# Substitutions in a minibinder against a CoA-binding protein

A histidine sits on a loop of the target, a CoA-binding protein from Pseudomonadota, with a lysine and an arginine close by. Its ring offers both a packing surface and a hydrogen-bonding partner to the 80-residue minibinder examined here. All structures and binding outcomes below are computed, not measured.

Target sequence: MPSNQPDQMRAILESVRTIALVGASEKTHRPSHEVMEFMQGHGYRVIPVNPRLAGQKVLGETVYADITSLPEPVDMVELFLAPERTDAVIDQAIELKVPVIWMQIGVINEVGAARAEAAGLTVVMDKCPKQEIPRQGIPAIGSDL

Starting binder: SDDDEFERDFDDLDEVILFFYYYYDELRFEGRAGRFDREFRYLDRRVNLYRAGRLSERERRRLRRQAYLVAKRMYELRRQ

The histidine is His29, and the binder's acidic first helix lies against it, Lys27 and Arg30. The binder's second helix crosses the rest of the site, meeting the target's Pro31, Val35, Leu81 and Ile105 and reaching Lys130, Gln131 and Arg135. Each trial alters the working design, meaning the best variant so far.

## Trial 1: E26D

Binder Glu26, in helix 2, forms a salt bridge with target Lys130 but lies near the like-charged Glu34. Swapped into the working design, E26D does not appreciably alter predicted binding. The shorter aspartate keeps the bridge and hydrogen-bonds to target Gln131, so it probably does much the same job. Glu26 stays.

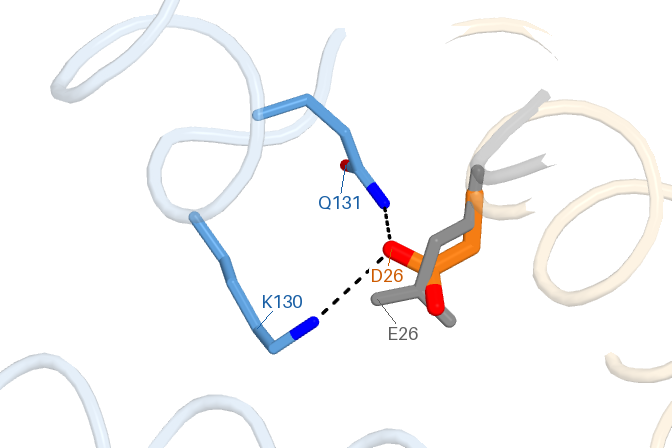
E26D with target Lys130 and Gln131, showing the old side chain in gray, the new in orange and target residues in blue. Here and below, any dashes link polar atoms that lie close in one sampled model; the text counts only contacts that most of the models share.

## Trial 2: E15W

Binder Glu15, also in helix 2, pairs with target Arg30. According to the prediction, E15W makes the binder worse at holding the target. Tryptophan only grazes the target's Arg30, Phe80 and Arg85, apparently giving up a charge pair for little packing in return. The substitution is dropped.

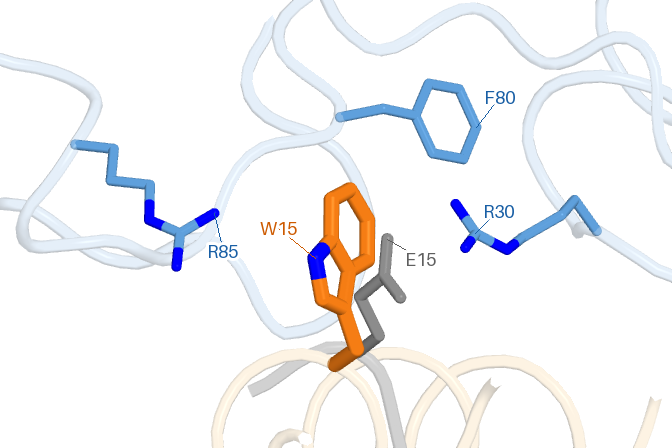
E15W beside target Arg30, Phe80 and Arg85.

## Trial 3: E5L

In helix 1, binder Glu5 rests against target His29 and shares a backbone hydrogen bond with it. With E5L in place, the modelled binder appears to match the working design. Leucine keeps the packing without the bond, suggesting that the bond adds little. Glu5 is retained.

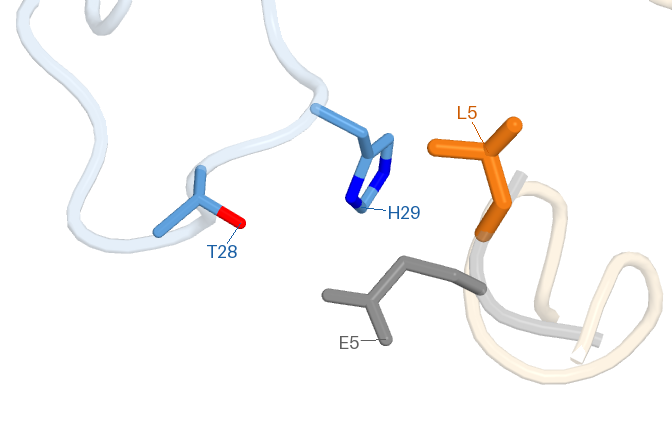
E5L near target Thr28 and His29.

## Trial 4: A71G

Binder Ala71, in helix 4, has no lasting contact with the target. A71G is expected to raise affinity, and it is carried forward. Glycine makes no steady contact either, but elsewhere binder Phe10 settles against target His29 and Arg30, while binder Leu18 leaves target Gly106. A small repositioning is possible, though glycine usually destabilizes helices and the contacts do not establish a cause.

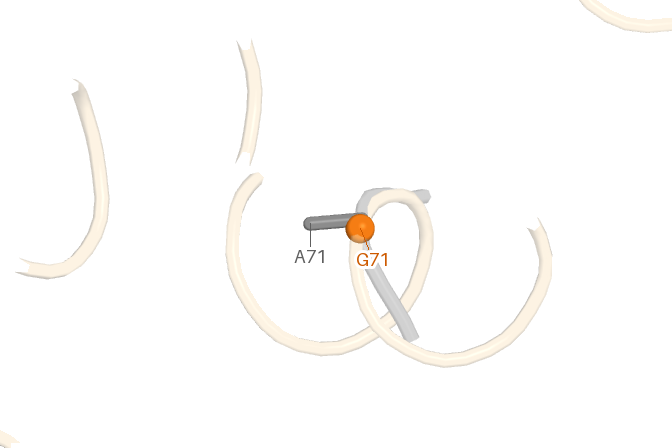
A71G, with no target residue near enough to draw.

## Trial 5: D25S

Binder Asp25, in helix 2, lies against target Ile105 and Gln131, hydrogen-bonding to the latter. D25S is a predicted gain for binding and joins the working design. Serine keeps the Ile105 contact and the hydrogen bond, and binder Phe29 now touches Gln131. A small neutral side chain may be easier than a carboxylate to strip of water beside a nonpolar isoleucine.

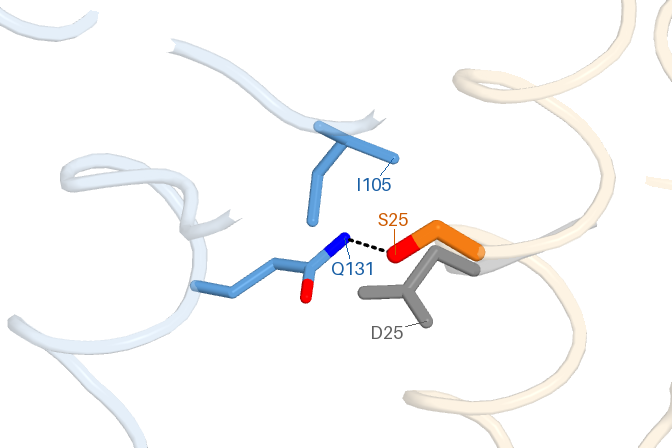
D25S with target Ile105 and Gln131.

## Trial 6: F10W

Binder Phe10, in the loop after helix 1, leans on target His29 and Arg30. The computed estimate is that F10W leaves binding about unchanged. Tryptophan meets the same residues, so its larger ring seems to find nothing more to grip. Phe10 stays.

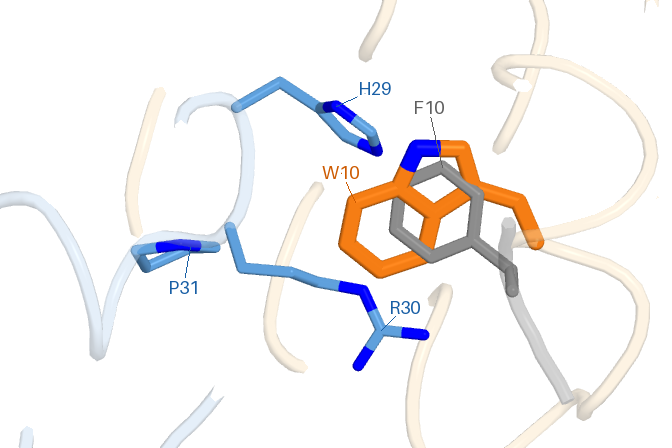
F10W beside target His29, Arg30 and Pro31.

## Trial 7: Y23Q

In helix 2, binder Tyr23 touches target Pro31 and Glu34, and hydrogen-bonds to Glu34 and the His29 backbone. Introduced into the working design, Y23Q boosts predicted binding and is kept. Glutamine merely brushes His29, but binder Phe19 gains contact with Pro31, and binder Glu5 and Glu15 form salt bridges with target Lys27 and Arg85, respectively. Removing the bulky ring may let its neighbours seat better, a reminder that a well-connected residue need not be a helpful one.

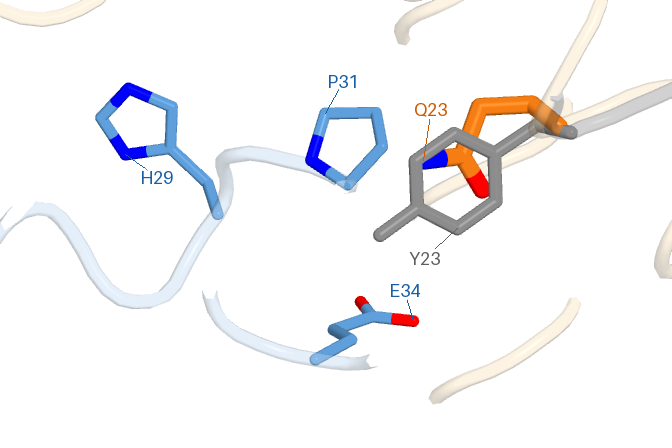
Y23Q with target His29, Pro31 and Glu34.

## Trial 8: F10A

Binder Phe10 still rests on target His29 and Arg30. According to the prediction, F10A makes the binder no better or worse at holding the target. Alanine has no stable contact, while binder Phe19 picks up His29, perhaps compensating for the missing ring. The substitution is not kept.

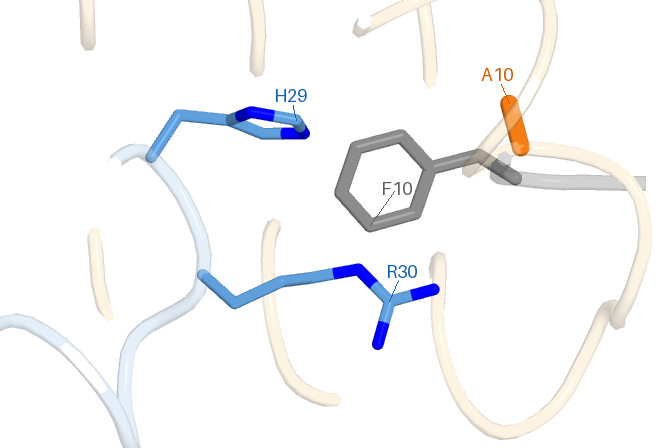
F10A near target His29 and Arg30.

## Trial 9: F29Y

Binder Phe29, late in helix 2, lies across target Gln131, Pro134 and Arg135. With F29Y in place, the binder is predicted to match the working design. Tyrosine keeps Gln131 and Arg135 but loses Pro134, and its hydroxyl seems to find no target partner. Phe29 remains.

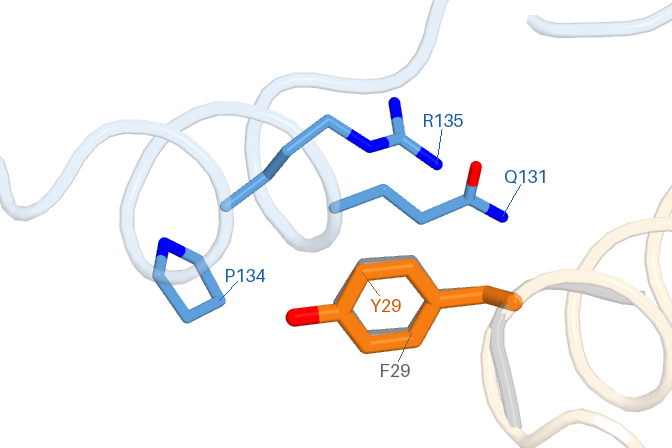
F29Y with target Gln131, Pro134 and Arg135.

## Trial 10: D9E

Binder Asp9, in helix 1, forms salt bridges with target Lys27 and Arg30 and a hydrogen bond with His29. D9E is expected to leave affinity intact. Glutamate retains only packing against Lys27 and a backbone hydrogen bond with Arg30. New bridges from binder Asp11 and Glu15 to target Arg52 may offset the losses. Asp9 stays.

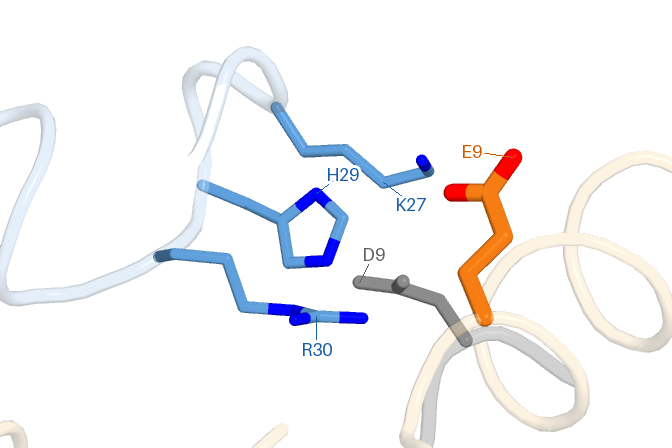
D9E beside target Lys27, His29 and Arg30.

## Trial 11: Y22E

Binder Tyr22, midway along helix 2, nestles against target Pro31, Glu34 and Val35 and hydrogen-bonds to Glu34. Y22E is a large predicted loss for binding and is discarded. Glutamate keeps Pro31 and finds a hydrogen bond to target Gln104, but gives up Glu34 and Val35. Losing the ring is the likely cost, possibly compounded by a negative charge near Glu34.

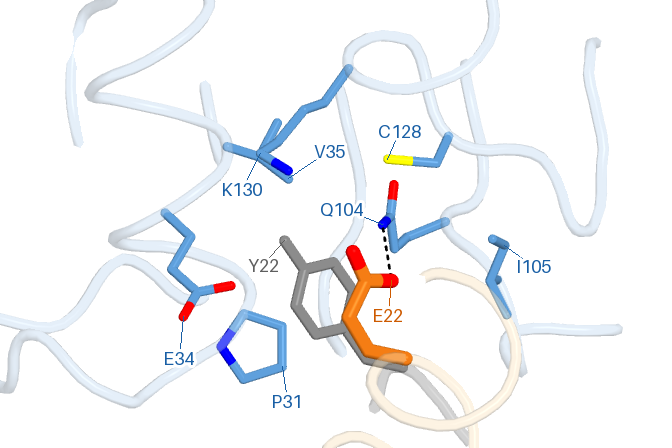
Y22E among target Pro31, Glu34, Val35, Gln104 and neighbouring residues.

## Trial 12: Y22T

Y22T puts a small, neutral side chain where binder Tyr22 meets target Pro31, Glu34 and Val35. The computed estimate is that it greatly weakens binding. Threonine reaches only Pro31. Since it adds no charge, the likely problem with both replacements is the loss of tyrosine's broad surface and far-reaching hydroxyl. Tyr22 stays.

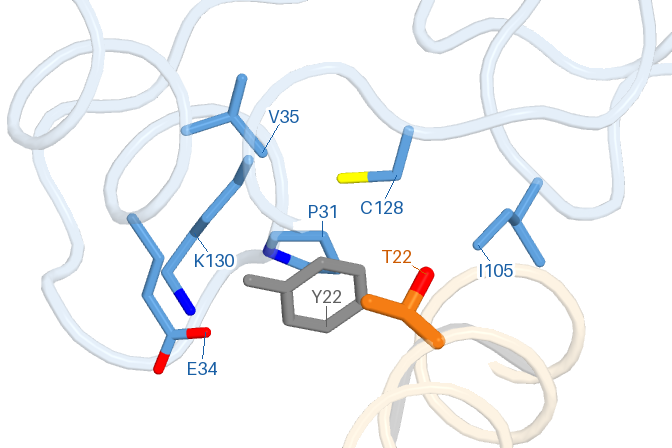
Y22T among target Pro31, Glu34, Val35 and neighbouring residues.

## Trial 13: Y75F

Binder Tyr75 reaches from helix 4 to touch target His29. Swapped into the working design, Y75F makes no clear difference to predicted binding. Phenylalanine preserves the contact, suggesting that the hydroxyl is dispensable. The working design keeps Tyr75.

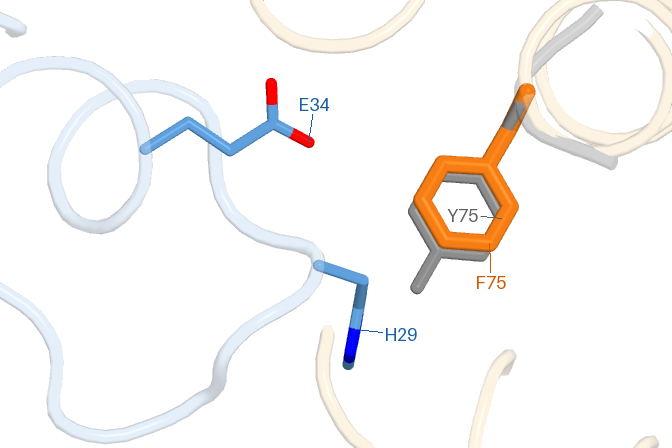
Y75F near target His29 and Glu34.

## Trial 14: F10W

F10W again enlarges the binder ring lying on target His29 and Arg30, this time with Y23Q present. According to the prediction, the binder holds the target about as well as before. Tryptophan has the same partners, so extra bulk appears unrewarded in either background. Phe10 remains.

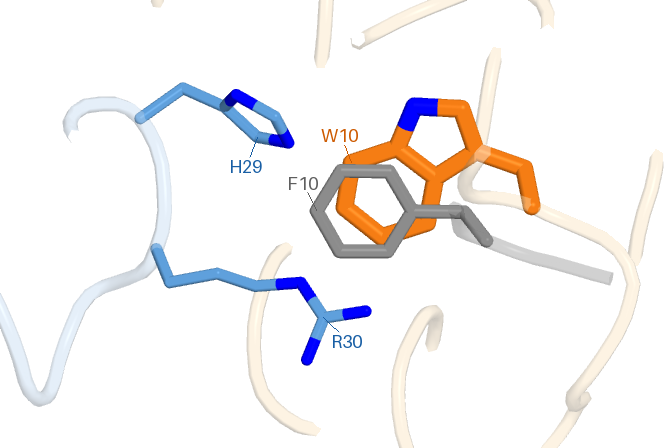
F10W with target His29 and Arg30.

## Trial 15: E26Q

Binder Glu26 pairs with target Lys130, hydrogen-bonds to Gln131 and sits close to Glu34. With E26Q in place, the modelled binder appears level with the working design. Glutamine simply rests against Gln131. Removing the charge ends both an attraction and a repulsion, which may roughly cancel. Glu26 is retained.

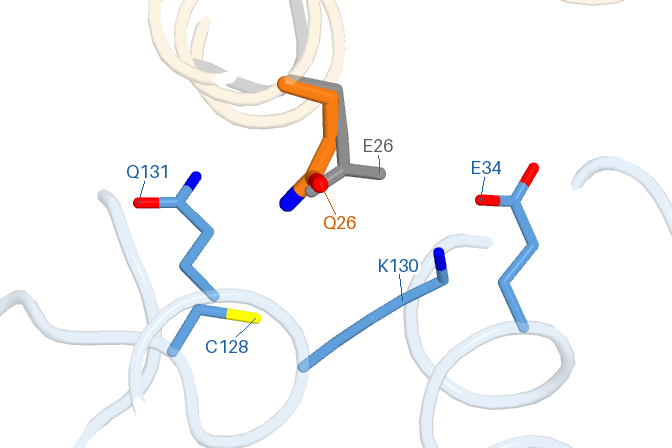
E26Q beside target Glu34, Cys128, Lys130 and Gln131.

## Trial 16: F10S

F10S replaces the binder ring on target His29 and Arg30 with a small polar group. The substitution is expected to leave affinity essentially intact. Serine makes no lasting contact, and binder Phe19 takes up His29, as it does with alanine. The ring therefore seems optional, and the working design is unchanged.

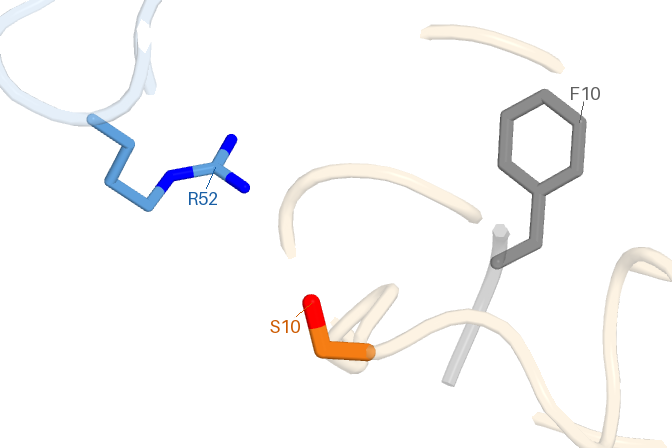
F10S with target Arg52, the old binder superimposed on the new pose.

## The design with Y23Q/D25S/A71G

The best variant overall carries Y23Q/D25S/A71G. It is predicted to bind far better than the start, and its interface is modelled with confidence.

Final binder: SDDDEFERDFDDLDEVILFFYYQYSELRFEGRAGRFDREFRYLDRRVNLYRAGRLSERERRRLRRQAYLVGKRMYELRRQ

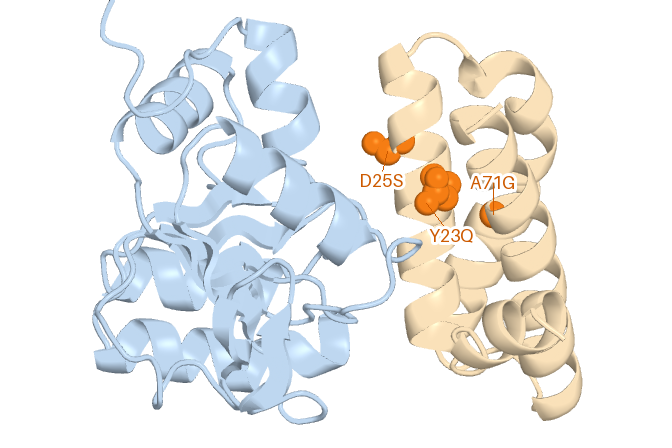
The whole final complex, with the target pale blue, the binder pale orange and the Y23Q/D25S/A71G substitutions as orange spheres.

## What this target wants from a binder

Above all, the predictions favor tyrosine at binder position 22, covering target Pro31 and Val35 and hydrogen-bonding to Glu34. They also favor glutamate over tryptophan at position 15, facing target Arg30 and Arg85. Binder Leu18, Phe19 and Tyr21 supply further packing along helix 2, although no trial tests them.

On that same helix, the predictions prefer a small neutral serine at position 25, beside target Ile105 and Gln131, and glutamine over tyrosine at 23. Glycine is favored at binder position 71 for reasons that remain unclear. Position 10 accepts large and small side chains, and positions 5, 9, 26, 29 and 75 tolerate the substitutions tried.

The changes to avoid, by these predictions, are replacing the binder's Tyr22 with a short or acidic side chain and trading its Glu15 for a bulky aromatic one.